Substitutions in a nanobody directed at a Staphylococcus transcription regulator

The starting design is a 112-residue nanobody (VHH) that the model cannot place on its target with any confidence. The target is a Staphylococcus transcription regulator, possibly just one domain of it. All structures and outcomes here are computed, and none has been tested in the laboratory.

Target sequence: MCKAEINGIMNEYNVYQSKVIVAESYLIDHNKVEIGKIYKLNDGSEQFFKVERLKGVFAWGFRINSAEPEEGLPLALLKI

Starting design: EVQLVESGGGLVQAGGSLRLSCVASGIDKSIEQGAWYRQPPGNERDWVATIDGDEKLYADSVKGRFTVSRDNAKNTLYLQMNSLEPEDTATYYCWDHKRRIWGQGTLVTVSS

The predicted pose of the binder on its target:
Amino acid sequence: MCKAEINGIMNEYNVYQSKVIVAESYLIDHNKVEIGKIYKLNDGSEQFFKVERLKGVFAWGFRINSAEPEEGLPLALLKI
Amino acid sequence: EVQLVESGGGLVQAGGSLRLSCVASGIDKSIEQGAWYRQPPGNERDWVATIDGDEKLYADSVKGRFTVSRDNAKNTLYLQMNSLEPEDTATYYCWDHKRRIWGQGTLVTVSS
Repeated sequence: MCKAEINGIMNEYNVYQSKVIVAESYLIDHNKVEIGKIYKLNDGSEQFFKVERLKGVFAWGFRINSAEPEEGLPLALLKI
Repeated sequence: EVQLVESGGGLVQAGGSLRLSCVASGIDKSIEQGAWYRQPPGNERDWVATIDGDEKLYADSVKGRFTVSRDNAKNTLYLQMNSLEPEDTATYYCWDHKRRIWGQGTLVTVSS
């Protein structure tokens, strides 16, 4: 299994475990999320996420303190 | 084909300083979103610092001691490491996020 396949599996695992957070993301004022801005993640990690684009209740971008590929995170994971 | 080449590693006593460089070779492009990672002997590669535009972010273990910077004219990232401790001993790697490439690493050994 190459590094890209491993990274894809971890991103999907995080999304599935966060189904409650996806539902909470519908309560977020999407206009308060700025493209290009770096947000701290609201999951107890010390990770930061740069938003490249928005799609529905997901912010697509990448984690600043990780070499992982681009991923979509529910908006409720961002500390707005 | 783009390569990242780290340099500046070596043996230093605790309390000392080193400055690491990471030069991007190949086509004429700056490192816009760059980072430093380190891998202590026998351990996983850990994030150290990121520079993205003018923003600089640091791992808690290095805040106040390490400074990341960039010289876009030279396509070079720097990591200034001060007040070094034996726990900083590791191979340090440069990461270019847009190109998704690692450098080959430069070894830093901090002796007590």

Residues are numbered sequentially along each chain, not by an antibody scheme. Each variant is made from and compared with the reference, the best design up to that point.

Variant 1 combines Asp52Glu in the binder's CDR2 with Arg100Ser in CDR3. Neither original residue has an assignable contact, because the reference has no settled position. The variant is a poorer predicted binder. It too lacks a reliable pose, so contacts cannot explain the effect of lengthening the acid and removing a positive charge.

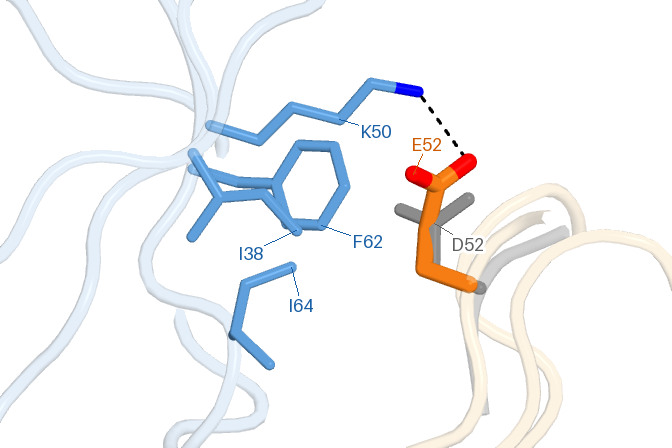
Asp52Glu near target Ile38, Lys50, Phe62 and Ile64, with the old side chain gray, the new one orange and target residues blue. The close-ups each come from a single predicted structure, whose polar contacts are dashed; the discussion ignores those that don't recur across predictions.

Variant 2 pairs Asp52Glu with Leu57Val, which shortens a hydrophobic CDR2 side chain that has no defined partner. It is predicted to bind worse. Placement remains uncertain, and the loss cannot be traced to either substitution.

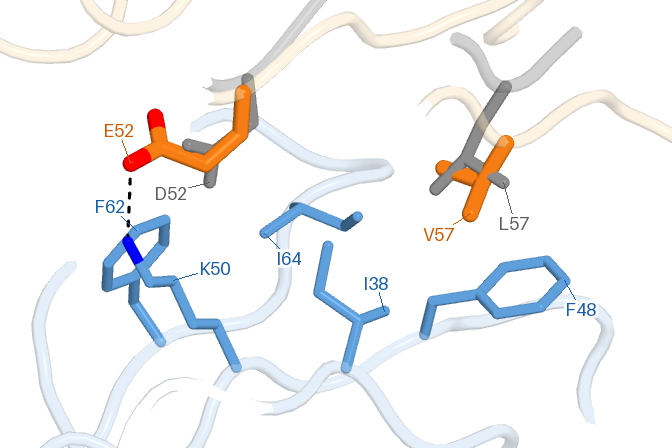
Asp52Glu and Leu57Val with target Ile38, Phe48, Lys50, Phe62 and Ile64.

Variant 3 neutralizes position 52 with Asp52Gln and exchanges one base for another with Arg100Lys, again at residues without known contacts. It is inferior by the score, and no dependable interface appears.

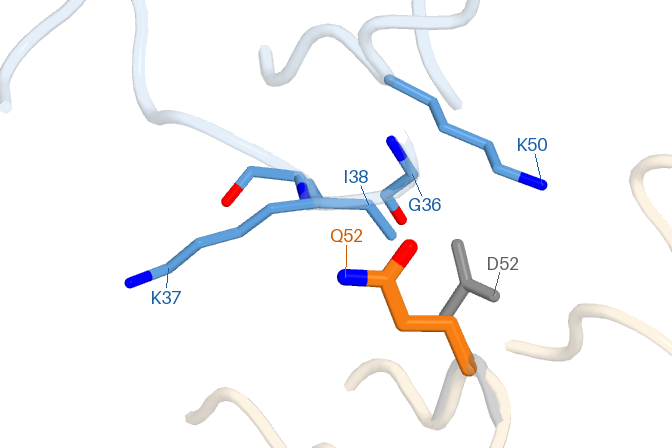
Asp52Gln near target Lys37, Ile38 and Lys50, with the old binder laid onto the new pose.

Variant 4 carries only His97Met, replacing a polar CDR3 ring of unknown contacts with a flexible nonpolar chain. Predicted binding is worse, and the nanobody still finds no clear position.

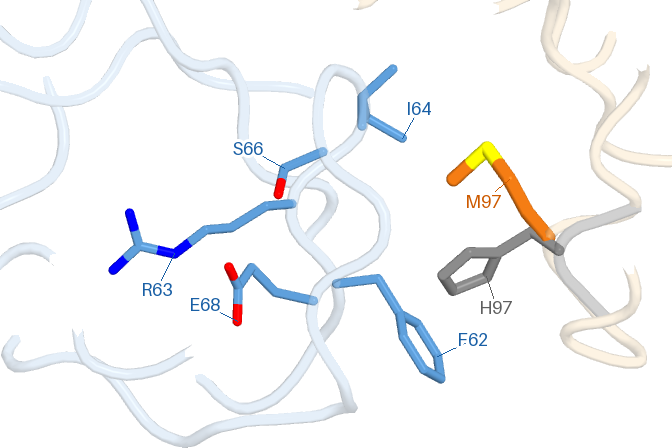
His97Met with target Phe62, Arg63, Ile64, Ser66 and Glu68.

Variant 5 makes two unplaced CDR3 residues hydrophobic through His97Phe and Arg100Leu. The result is a poorer predicted binder. The added nonpolar surface yields no trustworthy pose.

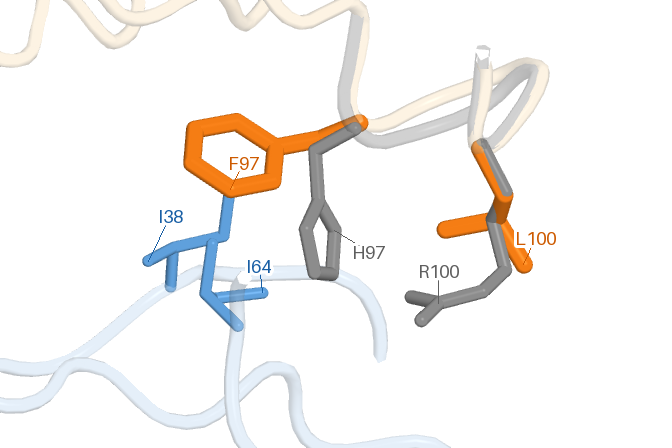
His97Phe and Arg100Leu with target Ile38 and Ile64, the old binder laid onto the new pose.

Variant 6 gives the same histidine a branched aliphatic replacement, His97Ile. This design is predicted to bind worse and remains unplaced. With the methionine and phenylalanine results, it suggests that hydrophobicity at position 97 is not enough to anchor the starting design.

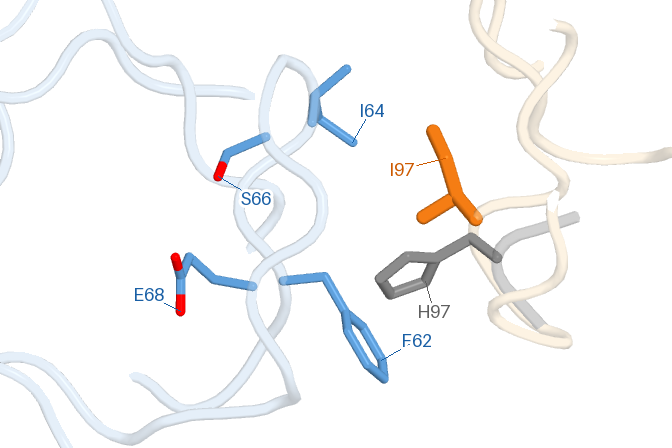
His97Ile with target Phe62, Ile64, Ser66 and Glu68.

Variant 7 introduces Thr50Arg, putting a long cationic chain in place of a small CDR2 residue with no established partner. By the score it is inferior. Its pose is too uncertain to show why.

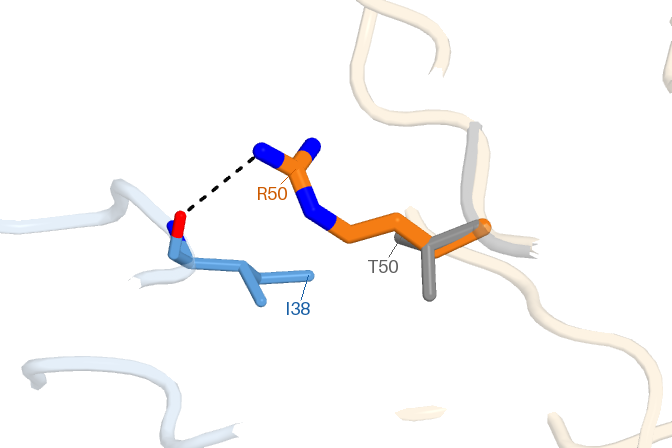
Thr50Arg with target Ile38, the old binder laid onto the new pose.

In variant 8, Thr50Ser removes a methyl group and Arg100Tyr trades a charge for an aromatic ring, both at positions without defined contacts. The pair gives a poorer predicted binder, again with no reliable geometry to interpret.

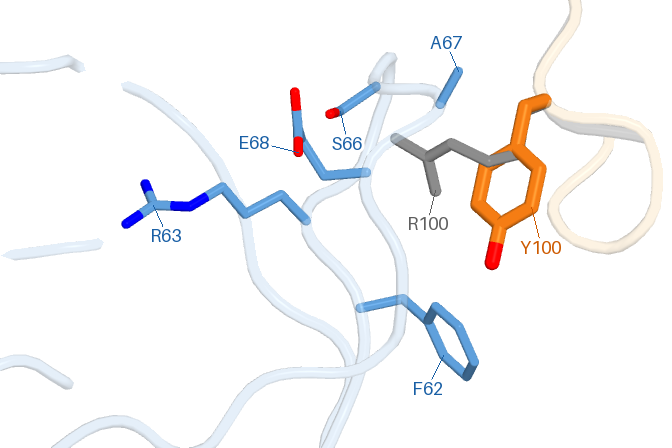
Arg100Tyr near target Phe62, Arg63, Ser66, Ala67 and Glu68, with the old binder laid onto the new pose.

Variant 9 carries Leu57Phe alone, exchanging the unplaced CDR2 leucine for an aromatic residue. It is a far better predicted binder and becomes the reference. The nanobody now adopts a defined pose, with Phe57 resting against target Ile38, Phe48 and Ile64. These residues, two from strands and one from a loop, form a hydrophobic patch. A broad, rigid ring probably covers it well enough to fix the binder's orientation.

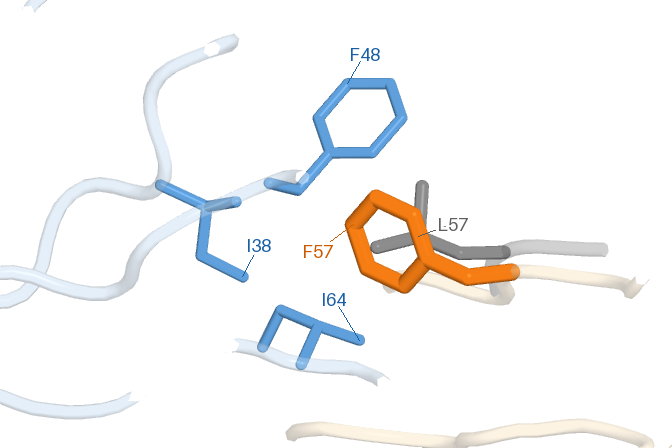
Leu57Phe with target Ile38, Phe48 and Ile64.

Variant 10 adds Trp95Val and Arg100Phe in CDR3. In the reference, Trp95 lies against target Ala67, and Arg100 hydrogen bonds to the backbone of that same residue. The variant is predicted to bind worse. Its pose shifts, Val95 makes no persistent contact, and Phe100 meets target Lys50 and Ile64. Losing both holds on Ala67 may release CDR3 from the target loop, although the two substitutions are not separated.

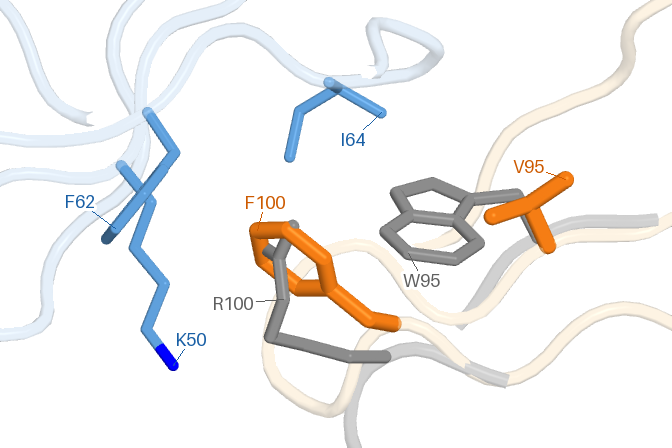
Trp95Val and Arg100Phe with target Lys50, Phe62 and Ile64, the old binder laid onto the new pose.

Variant 11 combines Gln33Thr in CDR1 with His97Arg in CDR3. Both outgoing residues touch target Phe62. The variant is superior by the score, and both substitutions are carried forward. Thr33 and Arg97 retain the Phe62 contact, while Arg97 also reaches target Ala67 and hydrogen bonds to the backbone of Arg63, Ser66 and Glu68. Elsewhere, binder Lys98 comes against Phe62, and binder Arg100 loses its bond to Ala67. Binder Glu32 gains a salt bridge with target Lys50 but also approaches the like charge of target Glu52. Arginine can donate several hydrogen bonds at once, which plausibly suits the loop's backbone carbonyls, but Thr33 may share the credit.

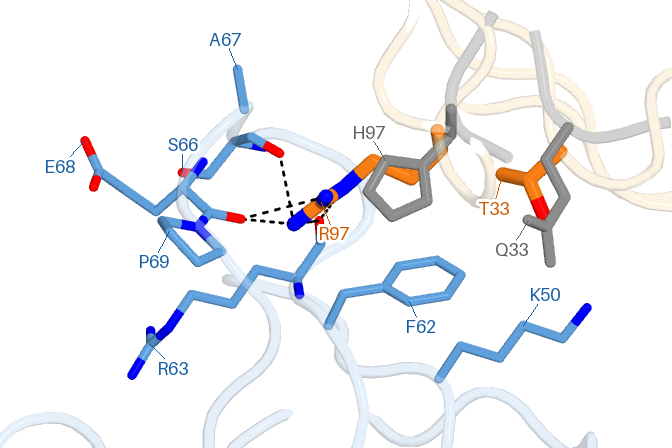
Gln33Thr and His97Arg with target Lys50, Phe62, Arg63, Ser66, Ala67 and Glu68.

Variant 12 carries Glu32Tyr, removing the CDR1 acid that pairs with target Lys50 and sits near target Glu52. Predicted binding is essentially unchanged, and the reference is retained. Tyr32 only grazes Lys50. Binder Arg100 regains its bond to the Ala67 backbone, Arg97 loses its bond to target Arg63, and Lys98 loses both the Phe62 contact and a salt bridge with target Glu52. The gains, including relief of charge repulsion, may roughly cancel the losses.

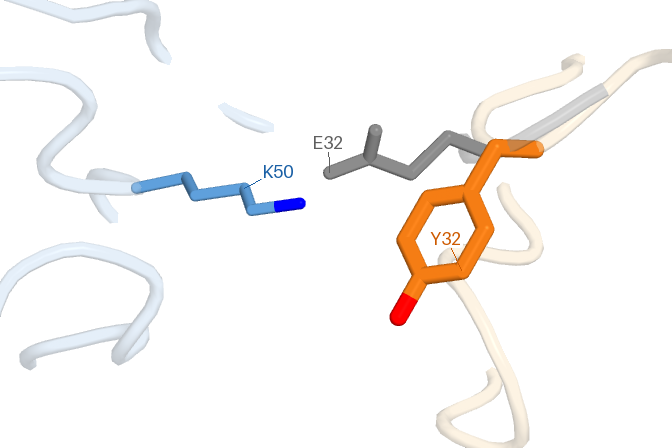
Glu32Tyr with target Lys50.

Variant 13 joins Gly34Met in CDR1 to Arg100Phe. Gly34 has no lasting contact with the target, and Arg100 lies against target Pro69. This is a better predicted binder and the new reference. Phe100 spans target Glu68 and Pro69, whereas Met34 stays out of steady contact. Binder Thr33 gains a hydrogen bond to target Lys50, Glu32 loses both its salt bridge and its repulsive pairing, and Arg97 loses the Arg63 bond. Aromatic rings stack well on proline, and methionine might steady CDR1 from within, but neither effect is isolated. Phe100 also appeared in variant 10, so any benefit probably depends on its surroundings, which here include Trp95.

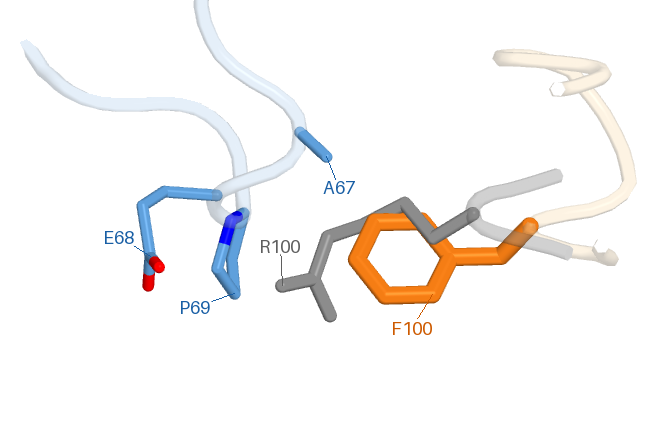
Arg100Phe with target Ala67, Glu68 and Pro69.

Variant 14 applies Phe57Ile to the ring that covers target Ile38, Phe48 and Ile64. It is predicted to bind far worse. Ile57 touches the same three residues, binder Glu55 gains a contact with Ile38, and the bond from Thr33 to target Lys50 disappears. The unchanged partners of position 57 do not explain so large a drop, though a smaller, branched side chain probably fits them less closely.

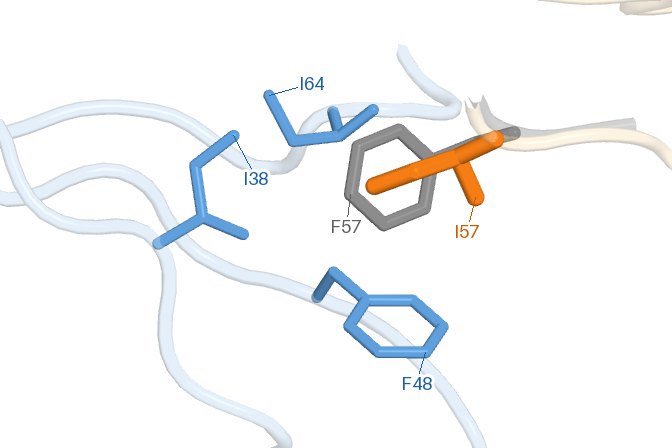
Phe57Ile with target Ile38, Phe48 and Ile64.

Variant 15 combines Asp52Phe and Phe100Leu. Binder Asp52 touches target Ile38 and forms a salt bridge with Lys50, while Phe100 rests on Glu68 and Pro69. The variant is a much poorer predicted binder. Phe52 keeps both neighbors but cannot form the ion pair, and Leu100 holds no stable contact. The Thr33 hydrogen bond is also lost, and binder Asp60 comes close to the like-charged target Glu46. Leaving Lys50 without these polar partners and uncovering Pro69 could both contribute.

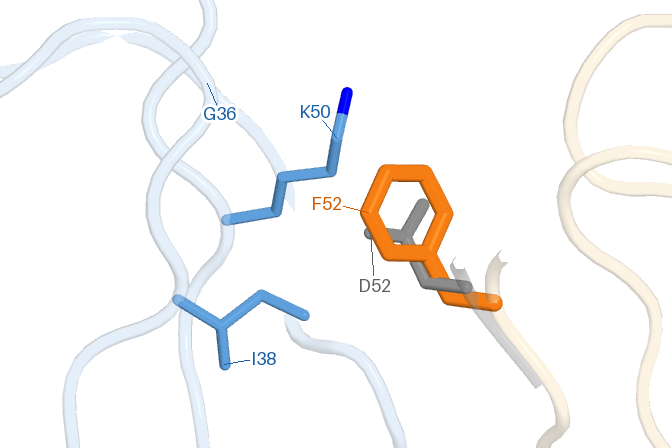
Asp52Phe with target Gly36, Ile38 and Lys50.

Variant 16 carries Phe57Arg, placing a charge where the ring meets target Ile38, Phe48 and Ile64. It is far inferior by the score. The model can no longer position the nanobody reliably, probably because a guanidinium group is costly to bury against nonpolar side chains and does not replace the ring's fit.

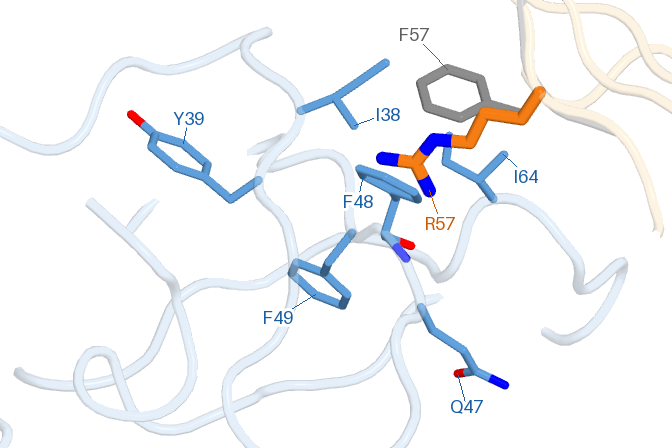
Phe57Arg near target Ile38, Phe48 and Ile64, with the variant laid onto the earlier design's pose.

Variant 17 pairs Asp52Ile with Phe57Leu, replacing the salt-bridge partner of target Lys50 and the ring on the hydrophobic patch. Predicted binding is much worse. Ile52 touches target Lys50, Phe62 and Ile64 without an ion pair, and Leu57 reaches Ile38 and Phe48 but not Ile64. Binder Thr33 loses its hydrogen bond, and Arg97 its contact with Ala67. The shorter reach of leucine is consistent with the gain in variant 9, although the missing charge may matter as well.

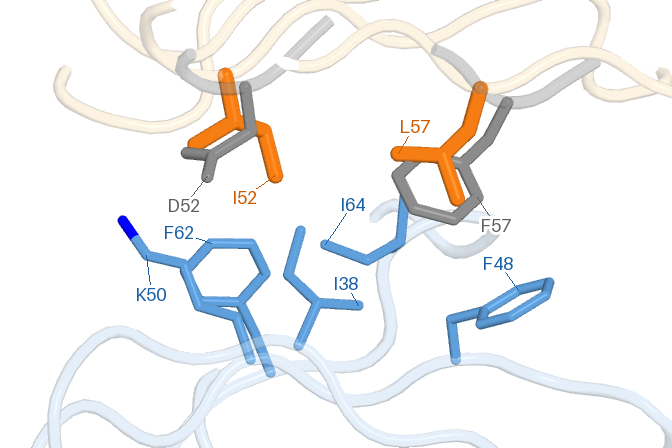
Asp52Ile and Phe57Leu with target Ile38, Phe48, Lys50, Phe62 and Ile64.

Variant 18 introduces Thr33Arg at the CDR1 residue that hydrogen bonds to target Lys50 and touches Phe62. It is a far poorer predicted binder. No reliable pose remains, so the cause can only be inferred: arginine may be too long for this space, and its charge would repel Lys50.

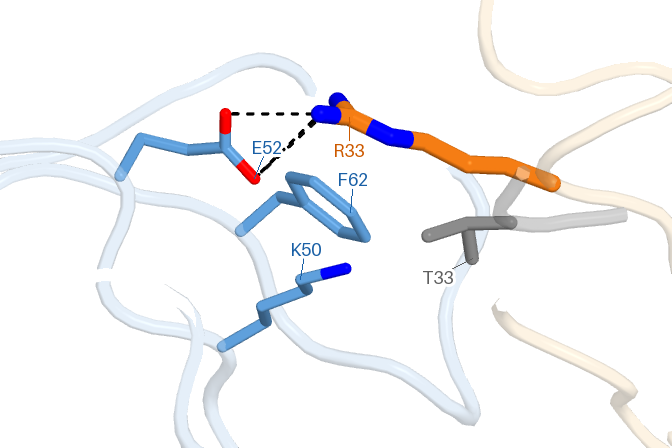
Thr33Arg with target Lys50, Glu52 and Phe62.

Variant 19 combines Phe57Met and Arg97Thr. Phe57 covers the hydrophobic patch, while Arg97 touches target Phe62 and Ala67 and bonds to the backbone of Ser66 and Glu68. The variant is predicted to bind far worse, and its placement becomes uncertain. Methionine lacks the flat ring and threonine lacks arginine's reach, so two anchors are probably weakened together, in unknown proportions.

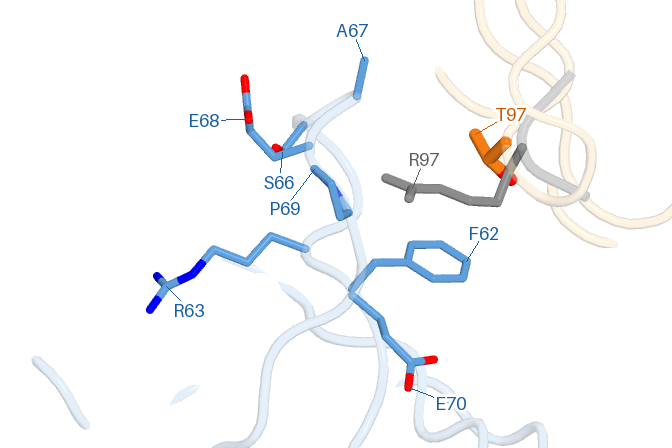
Arg97Thr near target Phe62, Ser66, Ala67 and Glu68, with the variant laid onto the earlier design's pose.

The best design overall is variant 13, which carries Gln33Thr, Gly34Met, Leu57Phe, His97Arg and Arg100Phe. It is a far better predicted binder than the starting design, and its interface is modelled with moderate confidence.

Final design: EVQLVESGGGLVQAGGSLRLSCVASGIDKSIETMAWYRQPPGNERDWVATIDGDEKFYADSVKGRFTVSRDNAKNTLYLQMNSLEPEDTATYYCWDRKRFIWGQGTLVTVSS

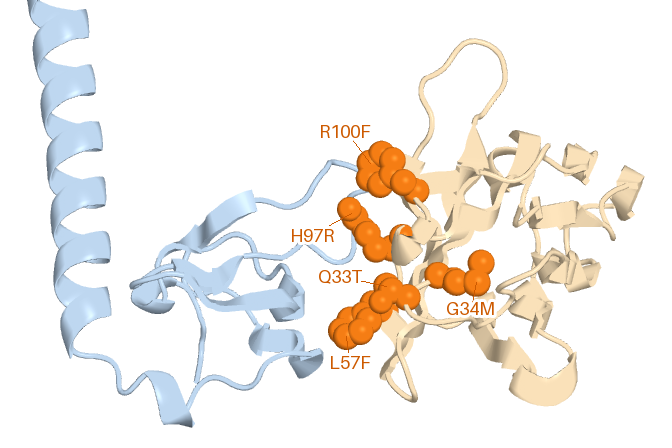
The whole final complex, with the target pale blue, the binder pale orange and side chains that differ from the start shown as orange spheres.

The predictions favor a binder that covers the target's hydrophobic patch, pairs with its Lys50 and grips the loop from Phe62 to Pro69. The clearest preference is for phenylalanine at binder position 57, against target Ile38, Phe48 and Ile64. Single substitutions show it far ahead of leucine, isoleucine and arginine. Beside target Lys50, the favored arrangement is a short acid at binder position 52 and a small hydrogen-bonding residue, threonine, at 33. Every variant that replaces Asp52 is a poorer predicted binder, though each also carries a second substitution. The salt bridge from binder Glu32 appears dispensable.

Along the target loop, the favored design has a long hydrogen-bond donor, Arg97, reaching the backbone of Ser66 and Glu68, and an aromatic ring, Phe100, over Glu68 and Pro69. Both preferences rest on paired substitutions. Binder residues kept from the start complete the modelled interface: Thr50 bonds to the backbone of target Ile64, Trp95 lies against Ala67, and in the framework Tyr37 bonds to the Ala67 backbone, Trp102 touches Ala67 and Trp47 touches Asn65. The predictions argue against aliphatic or charged replacements for Phe57, a bulky positive residue at binder position 33, and combinations that strip away the polar partners of Lys50 or the contacts around Ala67.